User: The target is a carboxymuconolactone decarboxylase-like domain-containing protein: MDYKEISKRTVGHLYQAHTSIRNSGMDNALIALAELRISQLNGCSYCCSFHSNELREMGLEQSLIDKIPGYKHSVSFSTRQVLVLRWADAVTNLTEETEYILKELQQEFPEKEVVELTASISLMNALNRLRISLGDKF

The starting design is a 94-residue minibinder: NLAERFLELLGRLIRRLPPPYRDWLYRRWRENYREWRRSGGSDRLPRRLRERLLSKAFVVAEAFEFQGDDDDPEDQAEIEELLRRAREIQRRYQ

Structure prediction before any mutation:
Amino acid sequence: MDYKEISKRTVGHLYQAHTSIRNSGMDNALIALAELRISQLNGCSYCCSFHSNELREMGLEQSLIDKIPGYKHSVSFSTRQVLVLRWADAVTNLTEETEYILKELQQEFPEKEVVELTASISLMNALNRLRISLGDKF
Amino acid sequence: NLAERFLELLGRLIRRLPPPYRDWLYRRWRENYREWRRSGGSDRLPRRLRERLLSKAFVVAEAFEFQGDDDDPEDQAEIEELLRRAREIQRRYQ
């Protein structure tokens, strides 16, 4: 189903919101890292490919990208990388951990970036679901 | 040659993207272009460079999708051409 053309205005607004978030001032590699994690959690194969390629274009090594599913038990990720991955998990699943993670985020990121990251996570879940539910299967 | 035409189109499209995509894609494209030139500028792309350039074309095509309201027909035609050249490169070296 060509949902991007069928509902061009509605879907277009979601895609413009993604661009707005990417212009927010937050490190785009951290945003893309969170978005890849969300795509892995939702099982969106196309989305995983896109964000993995984005991260490589931003300079992340493939060996680090390969470790993302096991990030909780890896020493390879920075404090900020671990934090955005934890936030992606917590917000996606609406776990009780969100209160504790939010306090840690506020110590590492300006309030605007915390909001933009949270909006990014919420939006990417929506974009993943549109593609999985209505997109063409390959 | 096909590699040169692909690199030129890719670079041209990257330069038309908004700053968040343009800045990191263009820097990486310049590195890849210089690597290609140092290897002789031939139509035969080393596998690692070929894979990076094909991946970059995919990211560029999707980055234009994120513009939403800016559906310039010329951009759409050039993106289709970029993807056609990418598929040809892929077929040649499989």
């Amino acid at each position: 189903m060509d949902y991007k053309e069928i509902s061009k205005r509605t879907v277009g607004h979601l895609y413009q919101a993604h661009t707005s978030i990417r212009n927010s001032g937050m490190d785009n590699a951290l945003i893309a890292l969170a978005e890849l994690r969300i795509s892995q959690l939702n099982g969106c194969s196309y989305c995983c490919s896109f964000h993995s390629n984005e991260l490589r274009e931003m300079g992340l090594e493939q060996s680090l990208i390969d470790k993302i599913p096991g990030y909780k038990h890896s020493v390879s990720f920075s404090t900020r990388q671990v934090l955005v991955l934890r936030w992606a998990d917590a917000v996606t699943n609406l776990t009780e951990e969100t209160e504790y993670i939010l306090k840690e985020l506020q110590q590492e990121f300006p309030e605007k970036e915390v909001v933009e990251l949270t909006a990014s996570i919420s939006l990417m879940n929506a974009l993943n679901r549109l593609r999985i539910s209505l997109g063409d299967k390959f | 040659n096909l590699a040169e035409r692909f690199l030129e189109l890719l670079g041209r499209l990257i330069r038309r993207l908004p700053p968040p995509y343009r800045d990191w894609l263009y820097r990486r494209w310049r590195e890849n272009y210089r690597e290609w030139r140092r290897s002789g500028g031939s139509d035969r792309l080393p596998r690692r460079l070929r894979e990076r350039l094909l991946s970059k074309a995919f990211v560029v095509a999707e980055a234009f999708e994120f513009q939403g309201d800016d559906d310039d027909p010329e951009d759409q035609a050039e993106i289709e051409e970029l993807l056609r050249r990418a598929r040809e490169i892929q077929r040649r070296y499989q």

How does it sit?

Advisor: Mostly along its third helix, against a helical face of the target. Binder F58 and E62 rest on target Y46, while binder F66 lies against target Y15, H18 and F50. Binder W24, L25, R28 and K56 gather around target E57, and binder E65 and D71 form salt bridges with target K4 and K8. All structures and effects here are computed by comparing predicted interfaces, not measured.

User: What does F66→W do to the binder?

Advisor: The mutant is more likely to bind, by the model, and becomes the baseline. Tryptophan keeps the helix 3 contacts with target Y15, H18, F50 and the backbone hydrogen bond involving T19, and it also reaches target L127. Its larger ring probably fills this mostly nonpolar patch better.

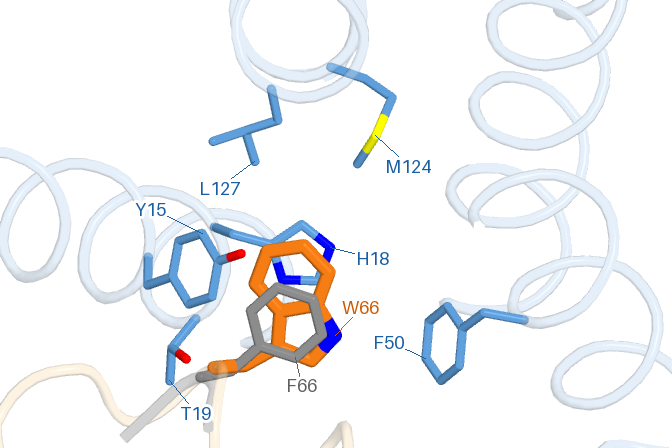
F66→W beside target Y15, H18, F50 and L127, with the old side chain gray, the new one orange and target residues blue. In every panel, a dashed line is a polar contact in that particular model; some don't hold up in repeat predictions, and the text doesn't count them.

User: What about P20→R, Y21→H, F58→M and V59→W together?

Advisor: Binding is predicted to be far less likely. In the baseline, helix 2 residues P20 and Y21 meet target R22, N23 and H18, while F58 and V59 cover target Y46, S49, F50, N53 and E57. The mutant has no reliable placement, so no single edit can be blamed.

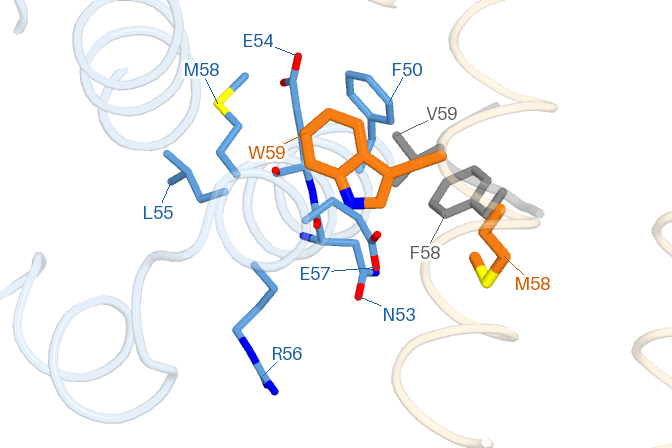
F58→M and V59→W, overlaid on the baseline pose, near target F50, N53 and E57.

User: And K56→L alone?

Advisor: By the model, it is much less likely to bind. This helix 3 lysine forms a salt bridge with target E57, which leucine cannot do, and the mutant finds no dependable fit. This particular baseline may rely on that charge pair.

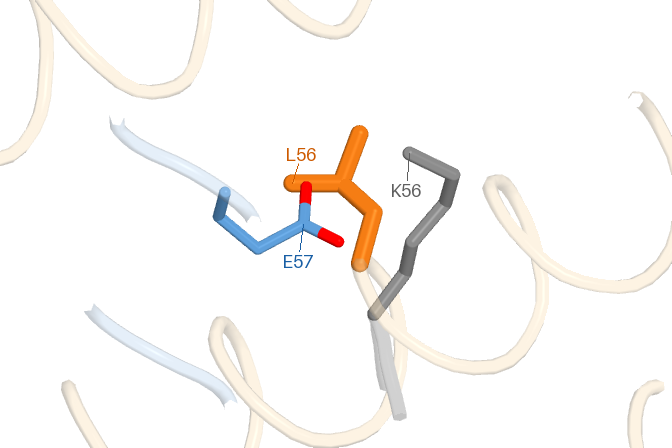
K56→L, overlaid on the baseline pose, beside target E57.

User: How do Y21→E, F58→W and E65→D fare?

Advisor: The predicted chance of binding falls sharply, and the docking becomes uncertain. The edits disturb Y21's hydrogen bond to target H18, F58's packing around target Y46, and E65's salt bridge with target K4. Aspartate keeps the charge but shortens the reach, though its share of the loss is unknown.

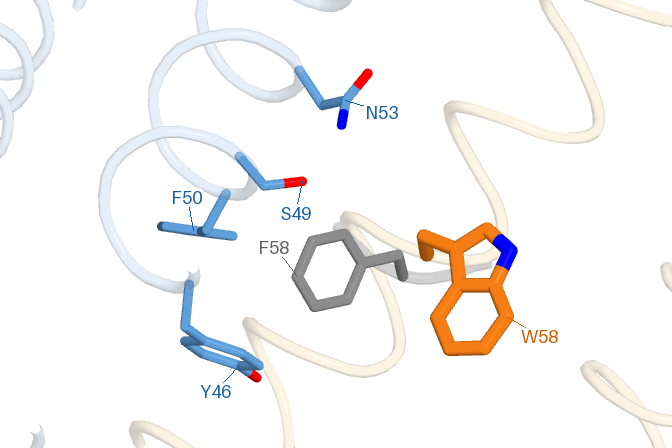
F58→W, overlaid on the baseline pose, with target Y46, S49, F50 and N53.

User: What happens with R52→W?

Advisor: This mutant is far less likely to bind, the model says, and has no settled position. R52, in helix 3, lies against the like-charged target R56 but pairs with target E57. A bulky neutral ring removes both repulsion and attraction, and may suit this charged spot poorly.

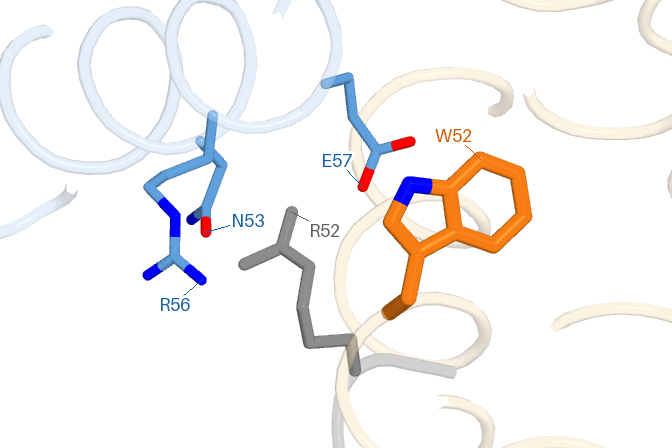
R52→W, overlaid on the baseline pose, near target N53, R56 and E57.

User: And P20→L, R52→I and Q67→G?

Advisor: They make binding much less likely in the model, leaving no trustworthy arrangement. Isoleucine cannot keep R52's salt bridge, leucine changes the shape presented to target R22 and N23, and glycine may loosen a loop that only grazes target Q16 and T19. These effects cannot be separated.

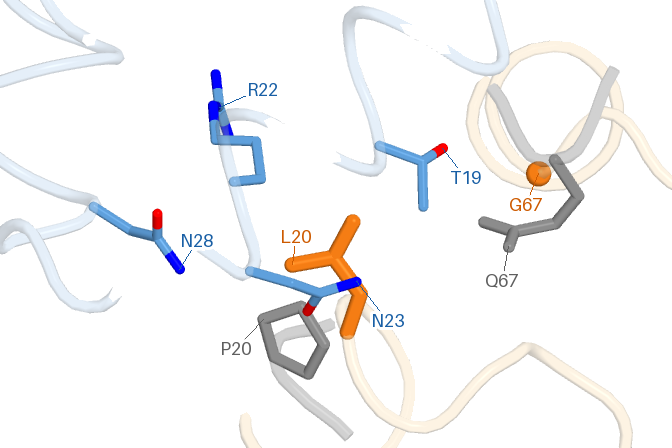
P20→L and Q67→G with target T19, R22, N23 and N28.

User: What does Y21→N do?

Advisor: Binding becomes far less likely, by the model, which cannot place the mutant with confidence. Tyrosine reaches from helix 2 to hydrogen-bond with target H18. Asparagine can also make hydrogen bonds, but may be too short to find a partner here.

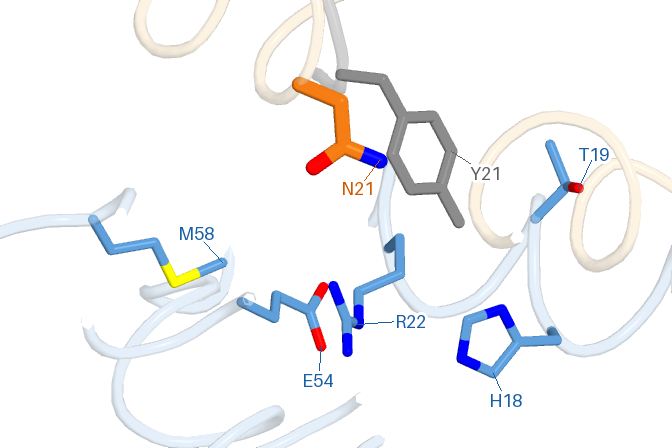
Y21→N near target H18, T19, R22, E54 and M58.

User: How about R52→P, F58→N and E65→P?

Advisor: The model rates this mutant far less likely to bind, with no clear binding mode. It gives up the charges facing target E57 and K4 and the ring against target Y46 and F50. Prolines also tend to break helices, so helix 3 itself may suffer.

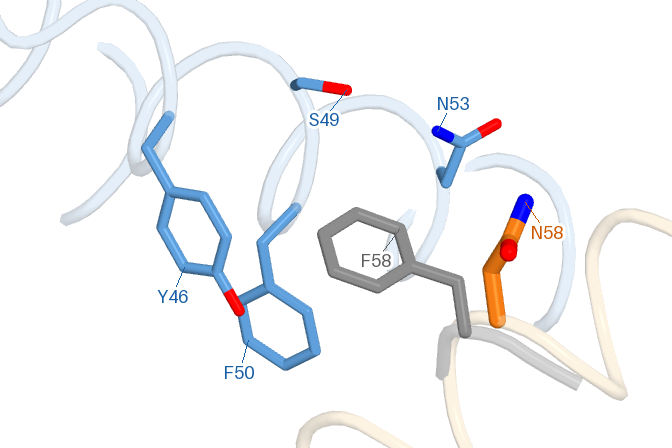
F58→N, overlaid on the baseline pose, with target Y46, S49, F50 and N53.

User: And S55→T, E65→Q and W66→N?

Advisor: Predicted binding is much less likely, and the placement is unreliable. Threonine adds a branch where serine hydrogen-bonds to target N53, glutamine removes the charge facing target K4, and asparagine replaces the large ring against target Y15 and F50. Losing that ring is a plausible cause, but is not isolated.

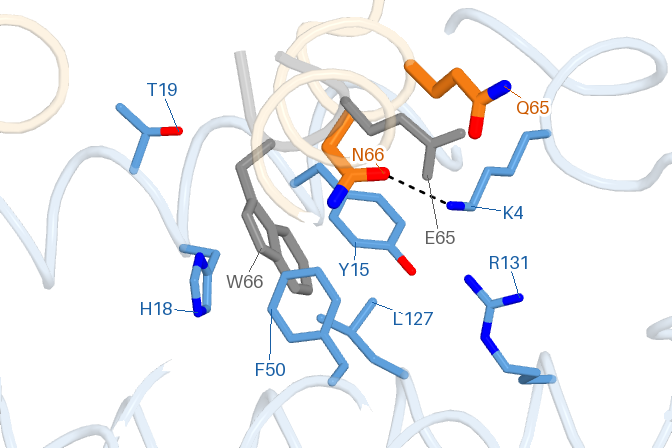
W66→N and E65→Q with target K4, Y15, H18, F50 and L127.

User: What comes of R52→E, K56→L, G68→M and D71→A?

Advisor: The mutant is far less likely to bind, by the model, and no convincing complex emerges. R52 and K56 both pair with target E57, and the edits reverse one charge and remove the other. In the loop, D71's pairing with target K8 goes too, while G68 has little contact to lose.

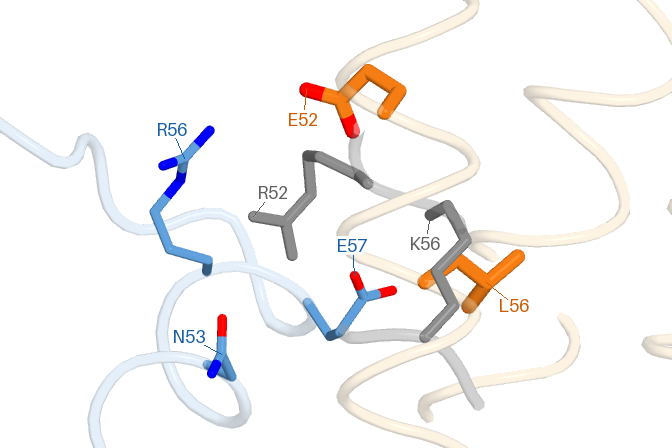
R52→E and K56→L, overlaid on the baseline pose, near target N53, R56 and E57.

User: What about P18→Q?

Advisor: It makes binding more likely, by the model, and is carried forward. Neither residue at this loop position touches the target steadily, but the neighbors gain: binder P19 makes a backbone hydrogen bond to target N23, P20 meets target N28, and Y21 hydrogen-bonds to target R22. Removing a rigid proline may let the start of helix 2 settle closer.

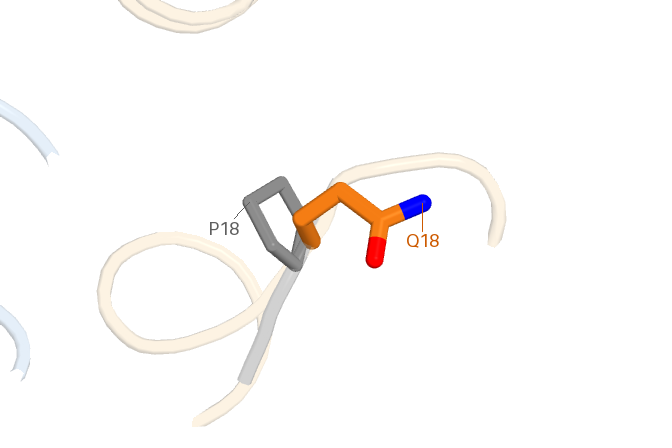
P18→Q, with no target residue close enough to be drawn.

User: And P20→A, K56→L and E62→H?

Advisor: Together they leave the design much less likely to bind in the model, without a dependable pose. They trim the side chain against target R22, N23 and N28, remove a salt bridge to target E57, and alter the hydrogen-bond partner of target Y46. Which matters most is unresolved.

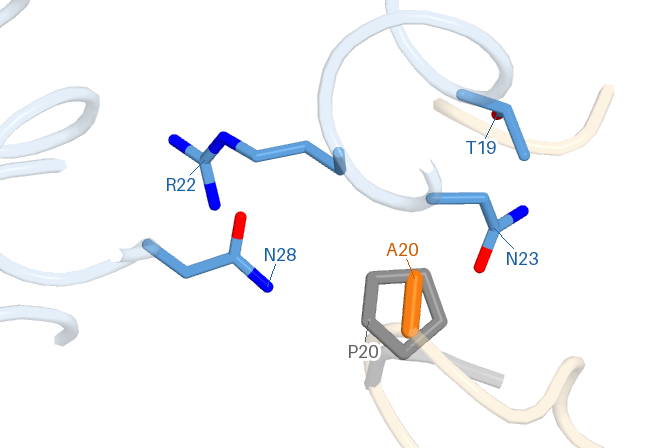
P20→A with target T19, R22, N23 and N28.

User: What does W24→F do alone?

Advisor: The mutant is less likely to bind, by the model. The smaller helix 2 ring still touches target E57 and M58 but no longer target E54. Binder L25 gains contact with E57, yet the contacts that came with Q18 disappear, suggesting that the helix shifts.

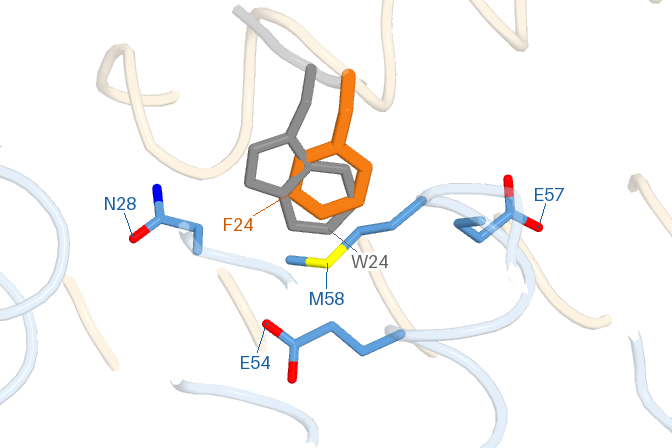
W24→F near target N28, E54, E57 and M58.

User: And W24→F with E62→H, G68→P and E80→R?

Advisor: This combination is predicted more likely to bind and becomes the baseline. H62 keeps glutamate's hydrogen bond to target Y46 and its packing on Y46 and F50. P68 adds loop contact with target Q16, while R80, in helix 4, has no steady contact. Binder R28 gains a hydrogen bond to the backbone of target E57, and E65 a salt bridge to target R131. Since W24→F alone hurts, its companions probably compensate, but none can be singled out.

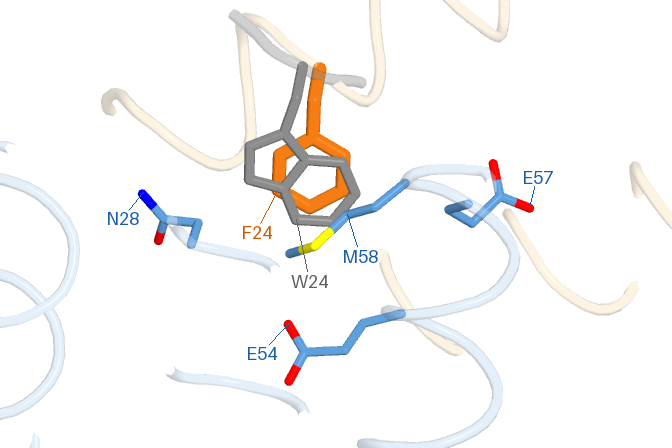
W24→F with target N28, E54, E57 and M58.

User: How do F24→I, F58→H and W66→L fare?

Advisor: They make binding far less likely, by the model. I24 keeps target M58 and trades E57 for N28. H58 has no steady contact where phenylalanine covered target Y46, S49, F50 and N53. L66 retains only target F50, losing Y15, H18, T19 and L127. The shrunken packing along helix 3 probably accounts for much of the drop.

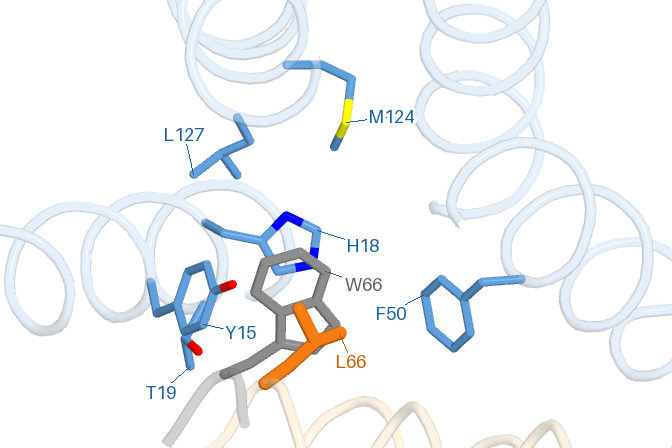
W66→L with target Y15, H18, T19, F50, M124 and L127.

User: What about F24→Y, F58→L, V59→I and F64→M?

Advisor: The modelled likelihood of binding drops steeply, and the fit becomes uncertain. F64 has no steady contact, but F24 meets target E57 and M58, and F58 and V59 share target F50 and N53. Even conservative swaps may upset close packing, though the contacts do not identify a cause.

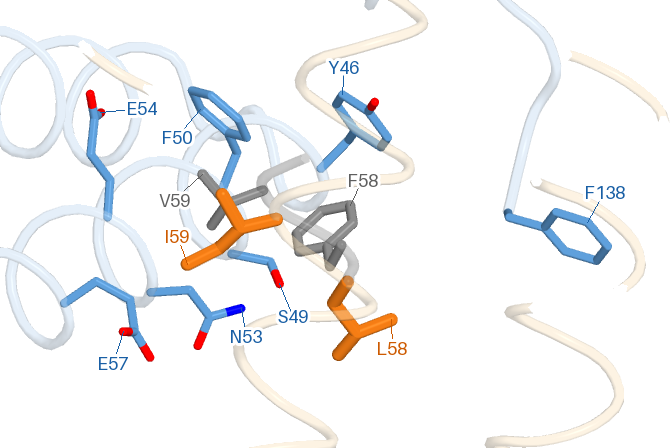
V59→I and F58→L near target Y46, S49, F50, N53 and E54.

User: And R12→E, P20→A and K56→L?

Advisor: The mutant is more likely to bind, by the model, and all three edits are kept. A20 stays against target R22 and, unlike proline, has a free backbone NH; it gains a backbone hydrogen bond with target N23. Binder Q18 now hydrogen-bonds to target T19 and N23. E12, in helix 1, makes no steady contact, and L56 only brushes target E57. The lysine's salt bridge is therefore dispensable in this setting, perhaps because the new hydrogen bonds offset it.

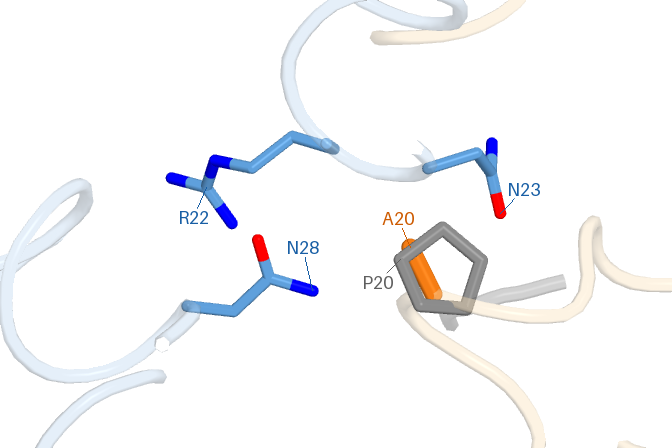
P20→A beside target R22, N23 and N28.

User: What do A20→G, Y21→Q, F58→Y and D69→T do?

Advisor: The mutant is about as likely to bind, by the model, so the baseline stays. G20 makes backbone hydrogen bonds with target N23 and N28, Q21 trades target H18 and F50 for a hydrogen bond to E54, and Y58 hydrogen-bonds to target S49. T69 removes a like charge near target E5. However, binder Q18 loses its hydrogen bonds and W66 loses target Y15, so gains and losses may cancel.

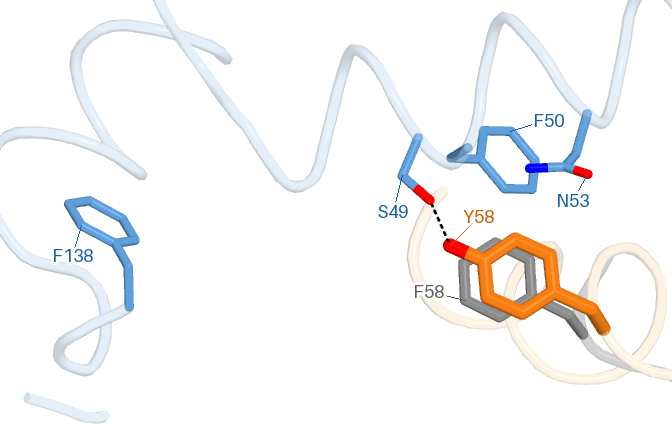
F58→Y with target S49, F50, N53 and F138.

User: Which design is best overall, and what does this target want?

Advisor: The best carries R12→E, P18→Q, P20→A, W24→F, K56→L, E62→H, F66→W, G68→P and E80→R. It has a confidently predicted interface and, by the model, is far more likely to bind than the start.

Its sequence is: NLAERFLELLGELIRRLQPAYRDFLYRRWRENYREWRRSGGSDRLPRRLRERLLSLAFVVAHAFEWQPDDDDPEDQAEIRELLRRAREIQRRYQ

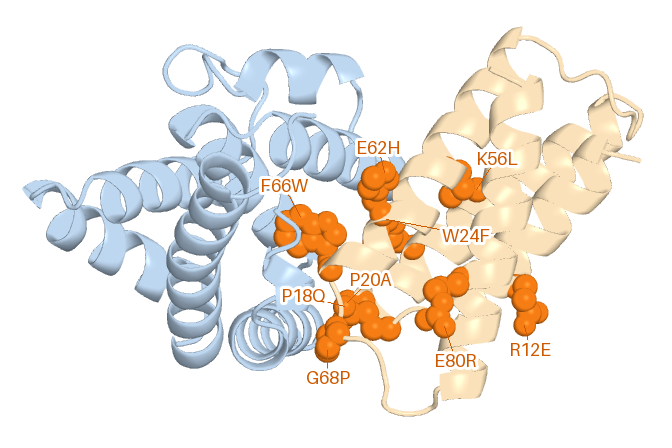
The final complex, with the target pale blue, the binder pale orange and side chains that differ from the start as orange spheres.

The predictions favor a large aromatic at binder position 66, where tryptophan lies against target Y15, H18, F50, H51, M124 and L127. Along the same helix, they favor phenylalanine or possibly tyrosine at 58, a compact valine at 59 against target N53, a hydrogen-bond partner for target Y46 at 62, and glutamate at 65 for target K4.

On the helix 2 side, they favor a polar residue at 18 and a small one at 20 near target T19, R22 and N23, with a hydrogen-bonding side chain longer than asparagine at 21. Target E57 and M58 suit an aromatic at binder 24, with R28 supplying a positive charge for E57.

They argue against shrinking W66, replacing R52 or putting prolines in helix 3, although much of that evidence comes from grouped edits. Context also matters: W24→F and K56→L each lower the predicted chance of binding alone, yet both belong to the best design.